Reshaping a nanobody against a halobacterial output domain

The target is a halobacterial output domain-containing protein from Halomicroarcula.

Target sequence: MDDNTDHRKGSKAPTEASQSRFEWKTTESPCAAVVEAVAASIGRDSTDLPPLYATVDPDALTAVLADRPDGSESAVSVSFEYAGVDVTIDSHGGGVVSSTAARRE

Starting nanobody, numbered sequentially: QVQLQESGGGLVQPGGSLRLSCIASGRTSSNQHMGWFRQVPGKERTFVSGIGLSDGETYYVNSVKGRFTISRDRAKNTVYLQMNSLKPEDTAVYYCAADDSWGVPVYWGQGTQVTVSS

In silico complex, binder last:
Amino acid sequence: MDDNTDHRKGSKAPTEASQSRFEWKTTESPCAAVVEAVAASIGRDSTDLPPLYATVDPDALTAVLADRPDGSESAVSVSFEYAGVDVTIDSHGGGVVSSTAARRE
Amino acid sequence: QVQLQESGGGLVQPGGSLRLSCIASGRTSSNQHMGWFRQVPGKERTFVSGIGLSDGETYYVNSVKGRFTISRDRAKNTVYLQMNSLKPEDTAVYYCAADDSWGVPVYWGQGTQVTVSS
Repeated sequence: MDDNTDHRKGSKAPTEASQSRFEWKTTESPCAAVVEAVAASIGRDSTDLPPLYATVDPDALTAVLADRPDGSESAVSVSFEYAGVDVTIDSHGGGVVSSTAARRE
Repeated sequence: QVQLQESGGGLVQPGGSLRLSCIASGRTSSNQHMGWFRQVPGKERTFVSGIGLSDGETYYVNSVKGRFTISRDRAKNTVYLQMNSLKPEDTAVYYCAADDSWGVPVYWGQGTQVTVSS
């Protein structure tokens, strides 16, 4: 259910200043970290967010991020939108949430 | 800890309807969502529909929007999936799932078979 939004100006592409970083332990679930980071960024309880699996396959996310600690020549990074927030999370324990979508519902 | 029991599956003709039920029991107070997944033999289990237990928001995979409706009876700890306009591609084992806090299923039922065939 998309939508709409008639005007999106000002805060769309050029606004990169509204970012928050988070860390996660690569020995733990990235899914919990994503949900908690997004909840914090928009000031809501995690229980009020949509289920992550309605947006992204949590088993696939976990598998992609769990690979290759031994290779360590390059990190894997995944980006997606969840609960109106742009999320990036990487295999080295870092993540960023960007809450530039203040006009979404 | 949490036990999930599905019922309501069966054999129907294309265009028919079924209503699935899932009763949750045990330590359900920390569950945040319940939902339905389905699995065709030889394929992975996939999301069908979910409902938030505190806010009542509903979620659907695109292929069932407009045909399936999820609802719940809080007093009975029961979630329902009303499945209308069934198609042969809806044939699968349907599993109820519940999660604690991450939107990731933690608990699974045993499954109920839905078969849509003429």

Every structure and outcome here is computed, and none is measured.

1. Nanobody W102, in CDR3, rests against A32 on a target helix. Claim: W102Y binds better than the parent, meaning the best design so far. Agree or disagree? Result: Agree, it is predicted to bind better and becomes the parent. Tyrosine keeps target A32, reaches V35 and hydrogen-bonds to E36, while a backbone bond to target L52 passes from nanobody G103 to Y102. A ring tipped with a hydroxyl probably suits this partly greasy, partly acidic patch.

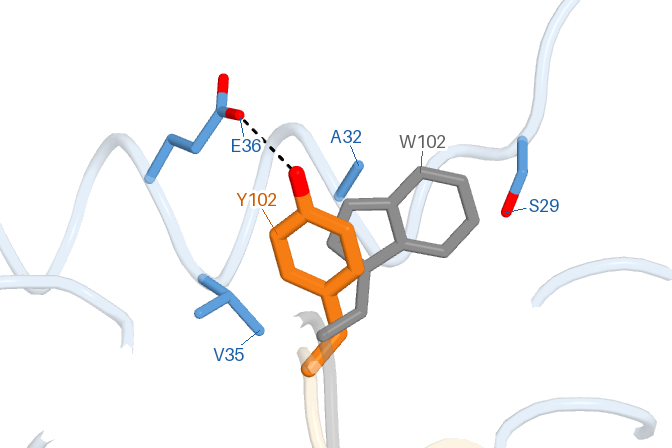
W102Y near target A32, V35 and E36, with the old side chain gray, the new one orange and target residues blue. Dashes in these pictures mark polar contacts in a single prediction; the discussion ignores those that don't recur across predictions.

2. This variant combines Y59M, Y102T and G103H. Y59, in CDR2, lies against target P50, P51 and A54, Y102 holds the helix, and G103 bonds backbone to backbone with target Y53. What happens to binding? Result: It likely drops sharply. No reliable pose emerges, and the three replacements share the suspicion.

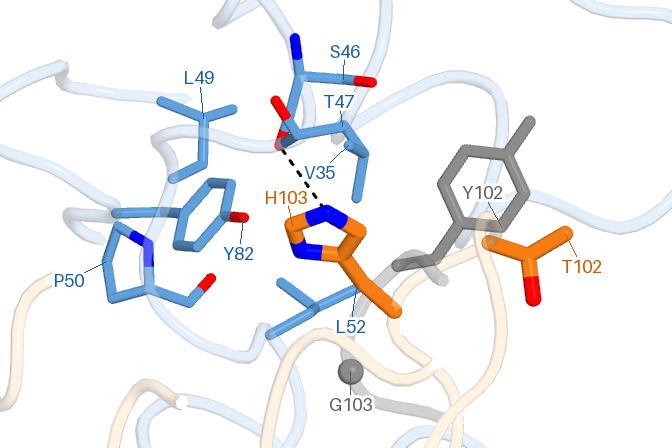
G103H and Y102T near target V35, T47 and L52.

3. Y102L replaces the ring touching target A32, V35 and E36. Would you expect it to help engagement? Result: No, it should hinder it. Leucine keeps only A32, though nanobody D99 now meets target Y53. The shorter, nonpolar side chain cannot hydrogen-bond to E36, which probably contributes.

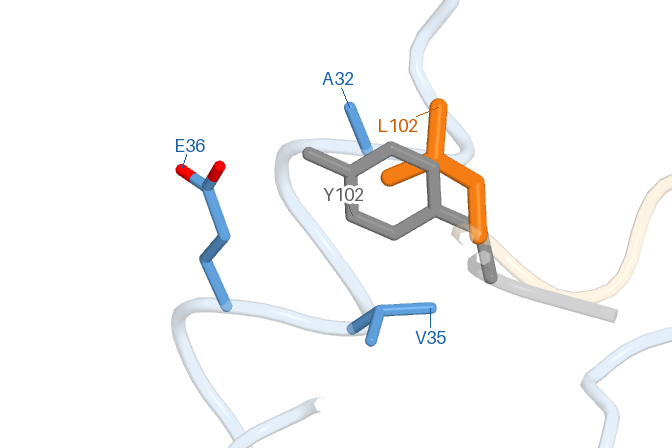
Y102L beside target A32, V35 and E36.

4. Next come G35N, Y59F and G103F. G35, in CDR1, grazes target Y53, G103 bonds to that residue's backbone, and Y59 covers the target prolines. Claim: this variant beats the parent. Agree or disagree? Result: Disagree; predicted binding is far worse, with no convincing pose. Filling two glycine sites may crowd the interface, but no replacement is isolated.

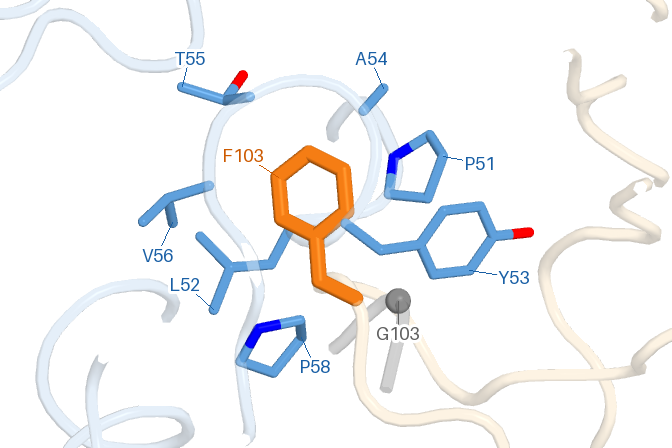
G103F overlaid on the parent's pose, near target L52, Y53 and P58.

5. Y59D alone swaps the ring on target P50, P51 and A54 for a carboxylate. What happens to binding? Result: It likely falls steeply, and the complex has no dependable arrangement. Aromatic rings stack well on proline, whereas a short, charged side chain is probably a poor cover for this nonpolar patch.

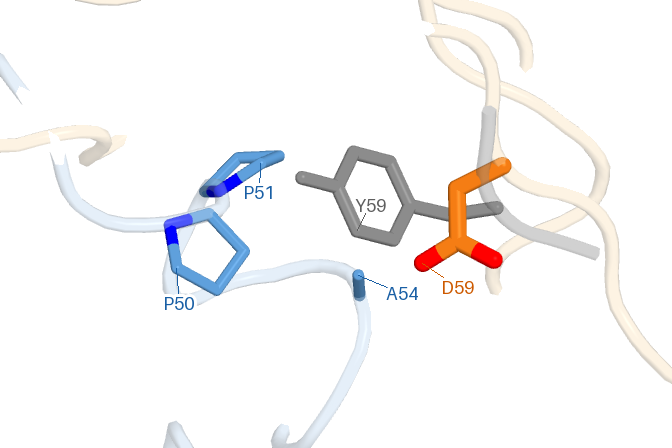
Y59D beside target P50, P51 and A54.

6. G35L adds a side chain where the nanobody only brushes target Y53. Would you expect it to help? Result: No, it should hinder engagement severely. No credible pose is found. The space beside glycine may be exactly what the target's tyrosine needs.

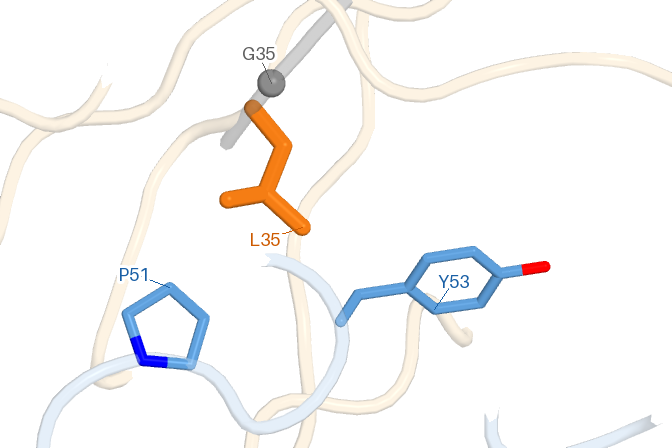
G35L near target P51 and Y53.

7. H33, in CDR1, touches target P51 and hydrogen-bonds to the backbone of target L49. Claim: H33S is a better binder than the parent. Agree or disagree? Result: Agree, it is predicted to bind far better and becomes the parent. Serine keeps P51 and both touches and hydrogen-bonds to target Y53, which also gains a bond from the nanobody's M34 backbone. The L49 bond goes, as does Y102's backbone bond to target L52. The smaller side chain probably lets Y53 settle against CDR1.

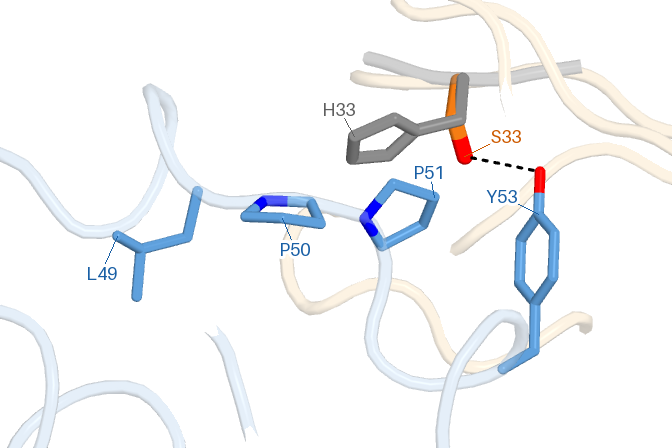
H33S among target L49, P50, P51 and Y53.

8. G50L, Y59F and G103W arrive together. G50, in CDR2, skims target Y53, Y59 sits on the target prolines, and G103 makes its backbone bond. What happens to binding? Result: It likely goes far down, with no trustworthy pose. Bulk around target Y53 is a plausible cause, though the replacements cannot be separated.

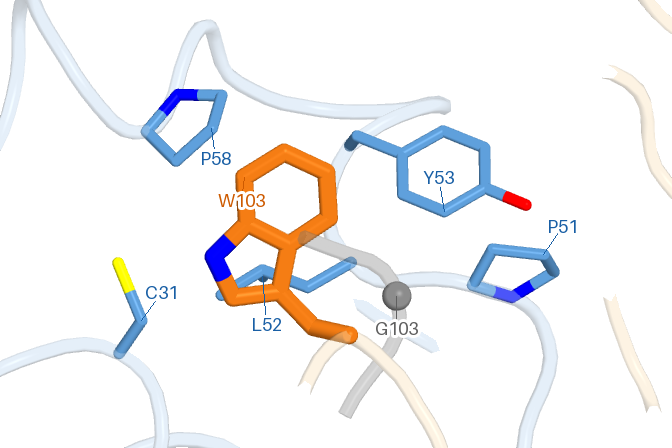
G103W near target C31, L52 and Y53.

9. Y102R, G103L and P105V rework CDR3, where Y102 grips the target helix, G103 bonds to target Y53, and P105 touches target Y53 and P58. Would you expect them to help? Result: No, they should greatly hinder engagement. The nanobody finds no settled placement. Arginine could in principle pair with target E36, but nothing here shows that it does.

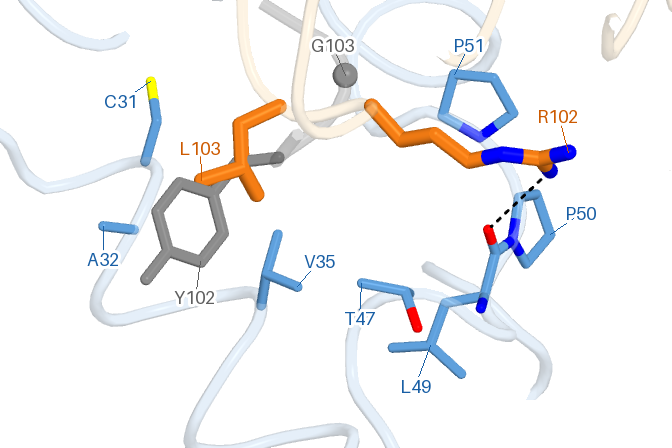
Y102R and G103L near target A32, V35 and P51.

10. V104, in CDR3, nestles against target C31 and P58. Claim: V104L improves on the parent. Agree or disagree? Result: Disagree; it is predicted to bind far worse, without a reliable pose. Both side chains are hydrophobic, so shape is the likely issue: leucine reaches farther and branches later than valine.

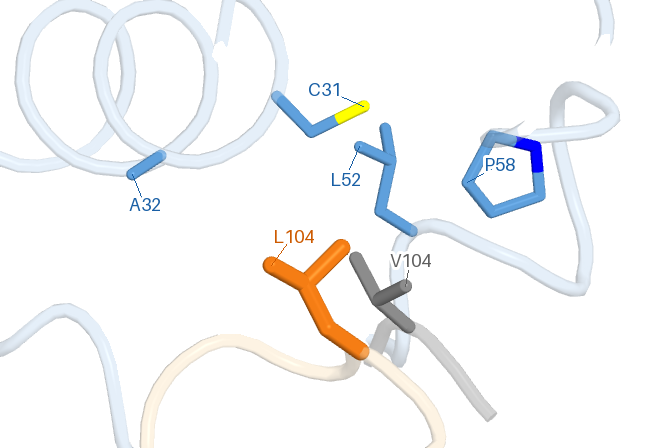
V104L near target C31 and P58.

11. G50T, Y59Q and P105T put polar side chains at a glycine near target Y53, the ring on target P50 and P51, and the proline touching target Y53 and P58. What happens to binding? Result: It likely plunges, and no clear pose remains. Lost nonpolar packing could explain this, though no single replacement can be blamed.

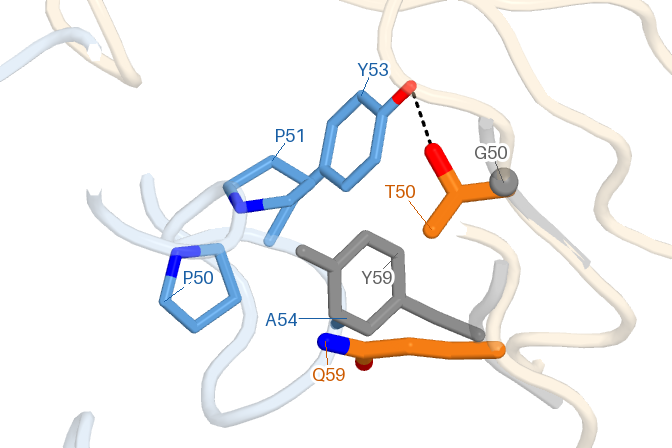
Y59Q and G50T near target P50, P51, Y53 and A54.

12. Y59M, Y102S and P105D replace the rings that meet the target's proline loop, its E36 helix and its Y53, respectively. Would you expect them to help? Result: No, engagement should suffer badly. There is no convincing pose, perhaps because so much packing surface changes at once.

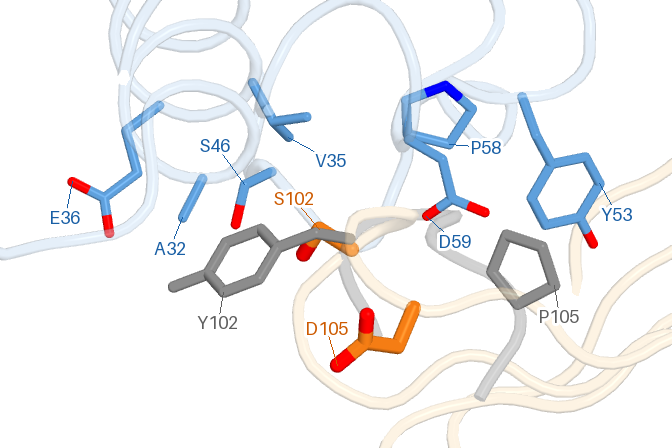
Y102S and P105D near target E36, Y53 and P58.

13. This variant carries M34V, D100E and S101Q. M34 bonds to target Y53 through its backbone, while D100 and S101 in CDR3 make no lasting target contact. Claim: it outbinds the parent. Agree or disagree? Result: Agree, it is predicted to bind better and becomes the parent. V34 keeps the bond, G35 adds its own backbone bond to target Y53, and Y102 regains its backbone bond to target L52. E100 and Q101 still make no steady contact. The benefit may be indirect, through backbone positioning, and belongs to the trio as a whole.

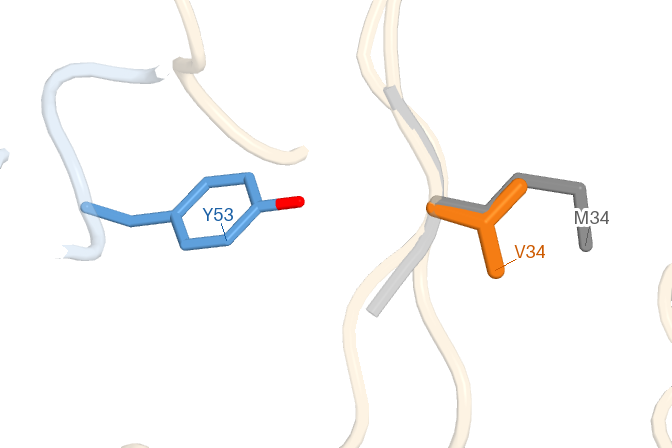
M34V beside target Y53.

14. G35W puts a large ring at the glycine whose backbone now bonds to target Y53. What happens to binding? Result: It likely goes down heavily, with no dependable pose. As with leucine, there seems to be too little room.

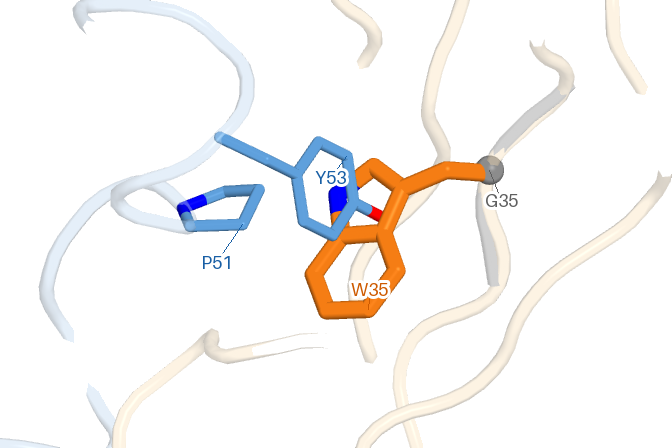
G35W overlaid on the parent's pose, near target P51 and Y53.

15. D55Y, Y102K and G103A change a CDR2 residue with no regular target contact, along with the CDR3 pair bonded to target E36, L52 and Y53. Would you expect them to help? Result: No, they should strongly hinder engagement. The pose moves. Y55 meets target T47 and D48, A103 touches target C31 and A32, and K102 bonds to the backbone of target S46, T47 and L49 instead of to E36. Nanobody S33 loses target Y53, and nanobody E44 comes near the like-charged target D59. The new contacts apparently cannot repay these costs.

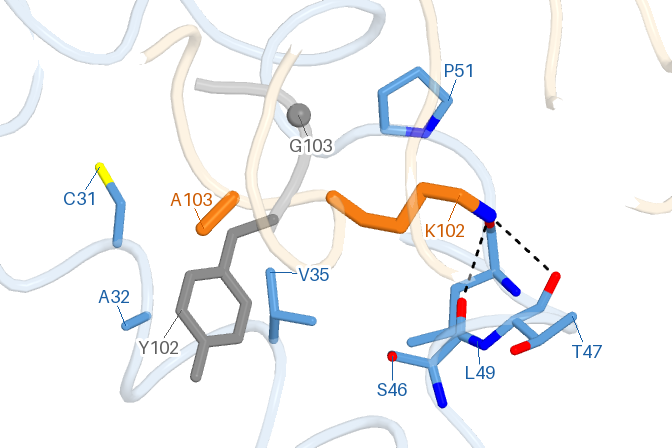
Y102K and G103A near target C31, A32, S46, T47 and L49.

16. G103Y alone replaces the glycine that bonds to the backbone of target Y53. Claim: it binds better than the parent. Agree or disagree? Result: Disagree; predicted binding is far worse. The ring touches target V35 and L49 through Y53, and hydrogen-bonds to the backbone of target S46, T47 and L49. However, the backbone bonds from positions 102 and 103 to target L52 and Y53 disappear. Glycine probably allows a close approach that side-chain contacts cannot replace.

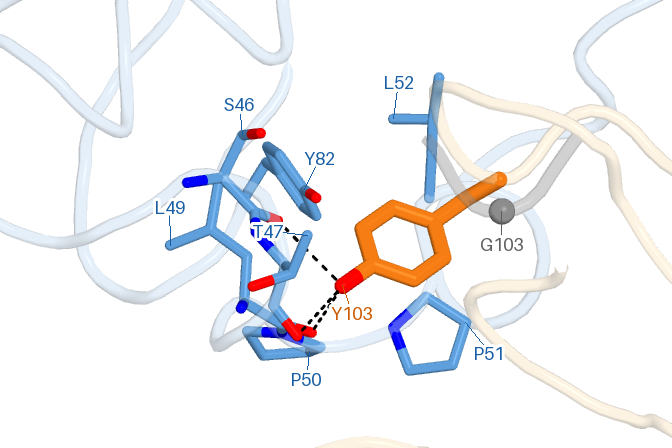
G103Y near target S46, T47, L49 and L52.

17. S54W enlarges a CDR2 residue that has no persistent target contact. What happens to binding? Result: It likely stays put, and the parent is kept. Tryptophan finds no steady partner either, which suggests that this position lies outside the working interface.

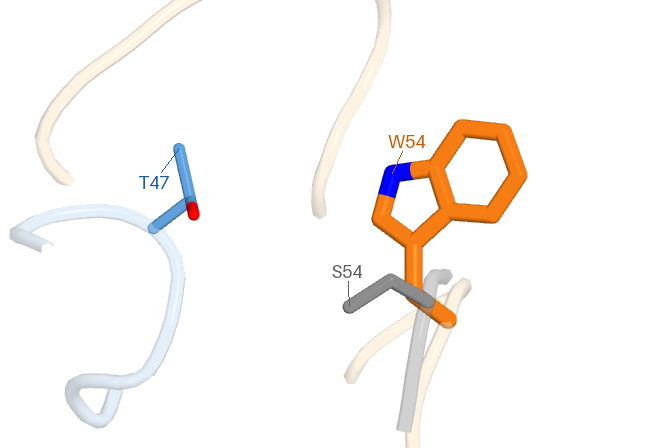
S54W with target T47.

The best design is variant 13, which carries H33S, M34V, D100E, S101Q and W102Y and is predicted to bind far better than the starting nanobody.

Final sequence: QVQLQESGGGLVQPGGSLRLSCIASGRTSSNQSVGWFRQVPGKERTFVSGIGLSDGETYYVNSVKGRFTISRDRAKNTVYLQMNSLKPEDTAVYYCAADEQYGVPVYWGQGTQVTVSS

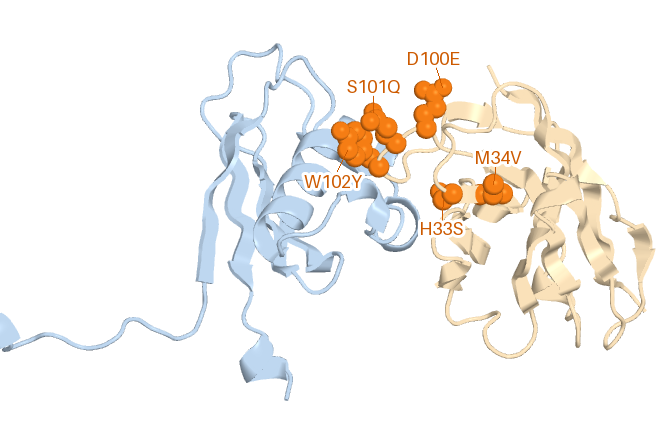
The final complex, with the target pale blue, the nanobody pale orange and side chains that differ from the start as orange spheres.

What does this target want? The predictions favor a close fit around its Y53, with a small hydrogen-bonding serine at nanobody position 33, backbone bonds from positions 34, 35 and 103, and packing from F37, F47 and P105. They also favor tyrosine at 102 for the target's A32, V35 and E36, compact valine at 104 for its C31 and P58, and keeping Y59 over its P50, P51 and A54.

They argue against bulk at G35 or G103, leucine at 102 or 104, and aspartate at 59. G50 and P105 change only alongside other replacements, so the case for keeping them is less certain. Above all, the predictions disfavor trading the backbone bonds to target L52 and Y53 for extra side-chain contact.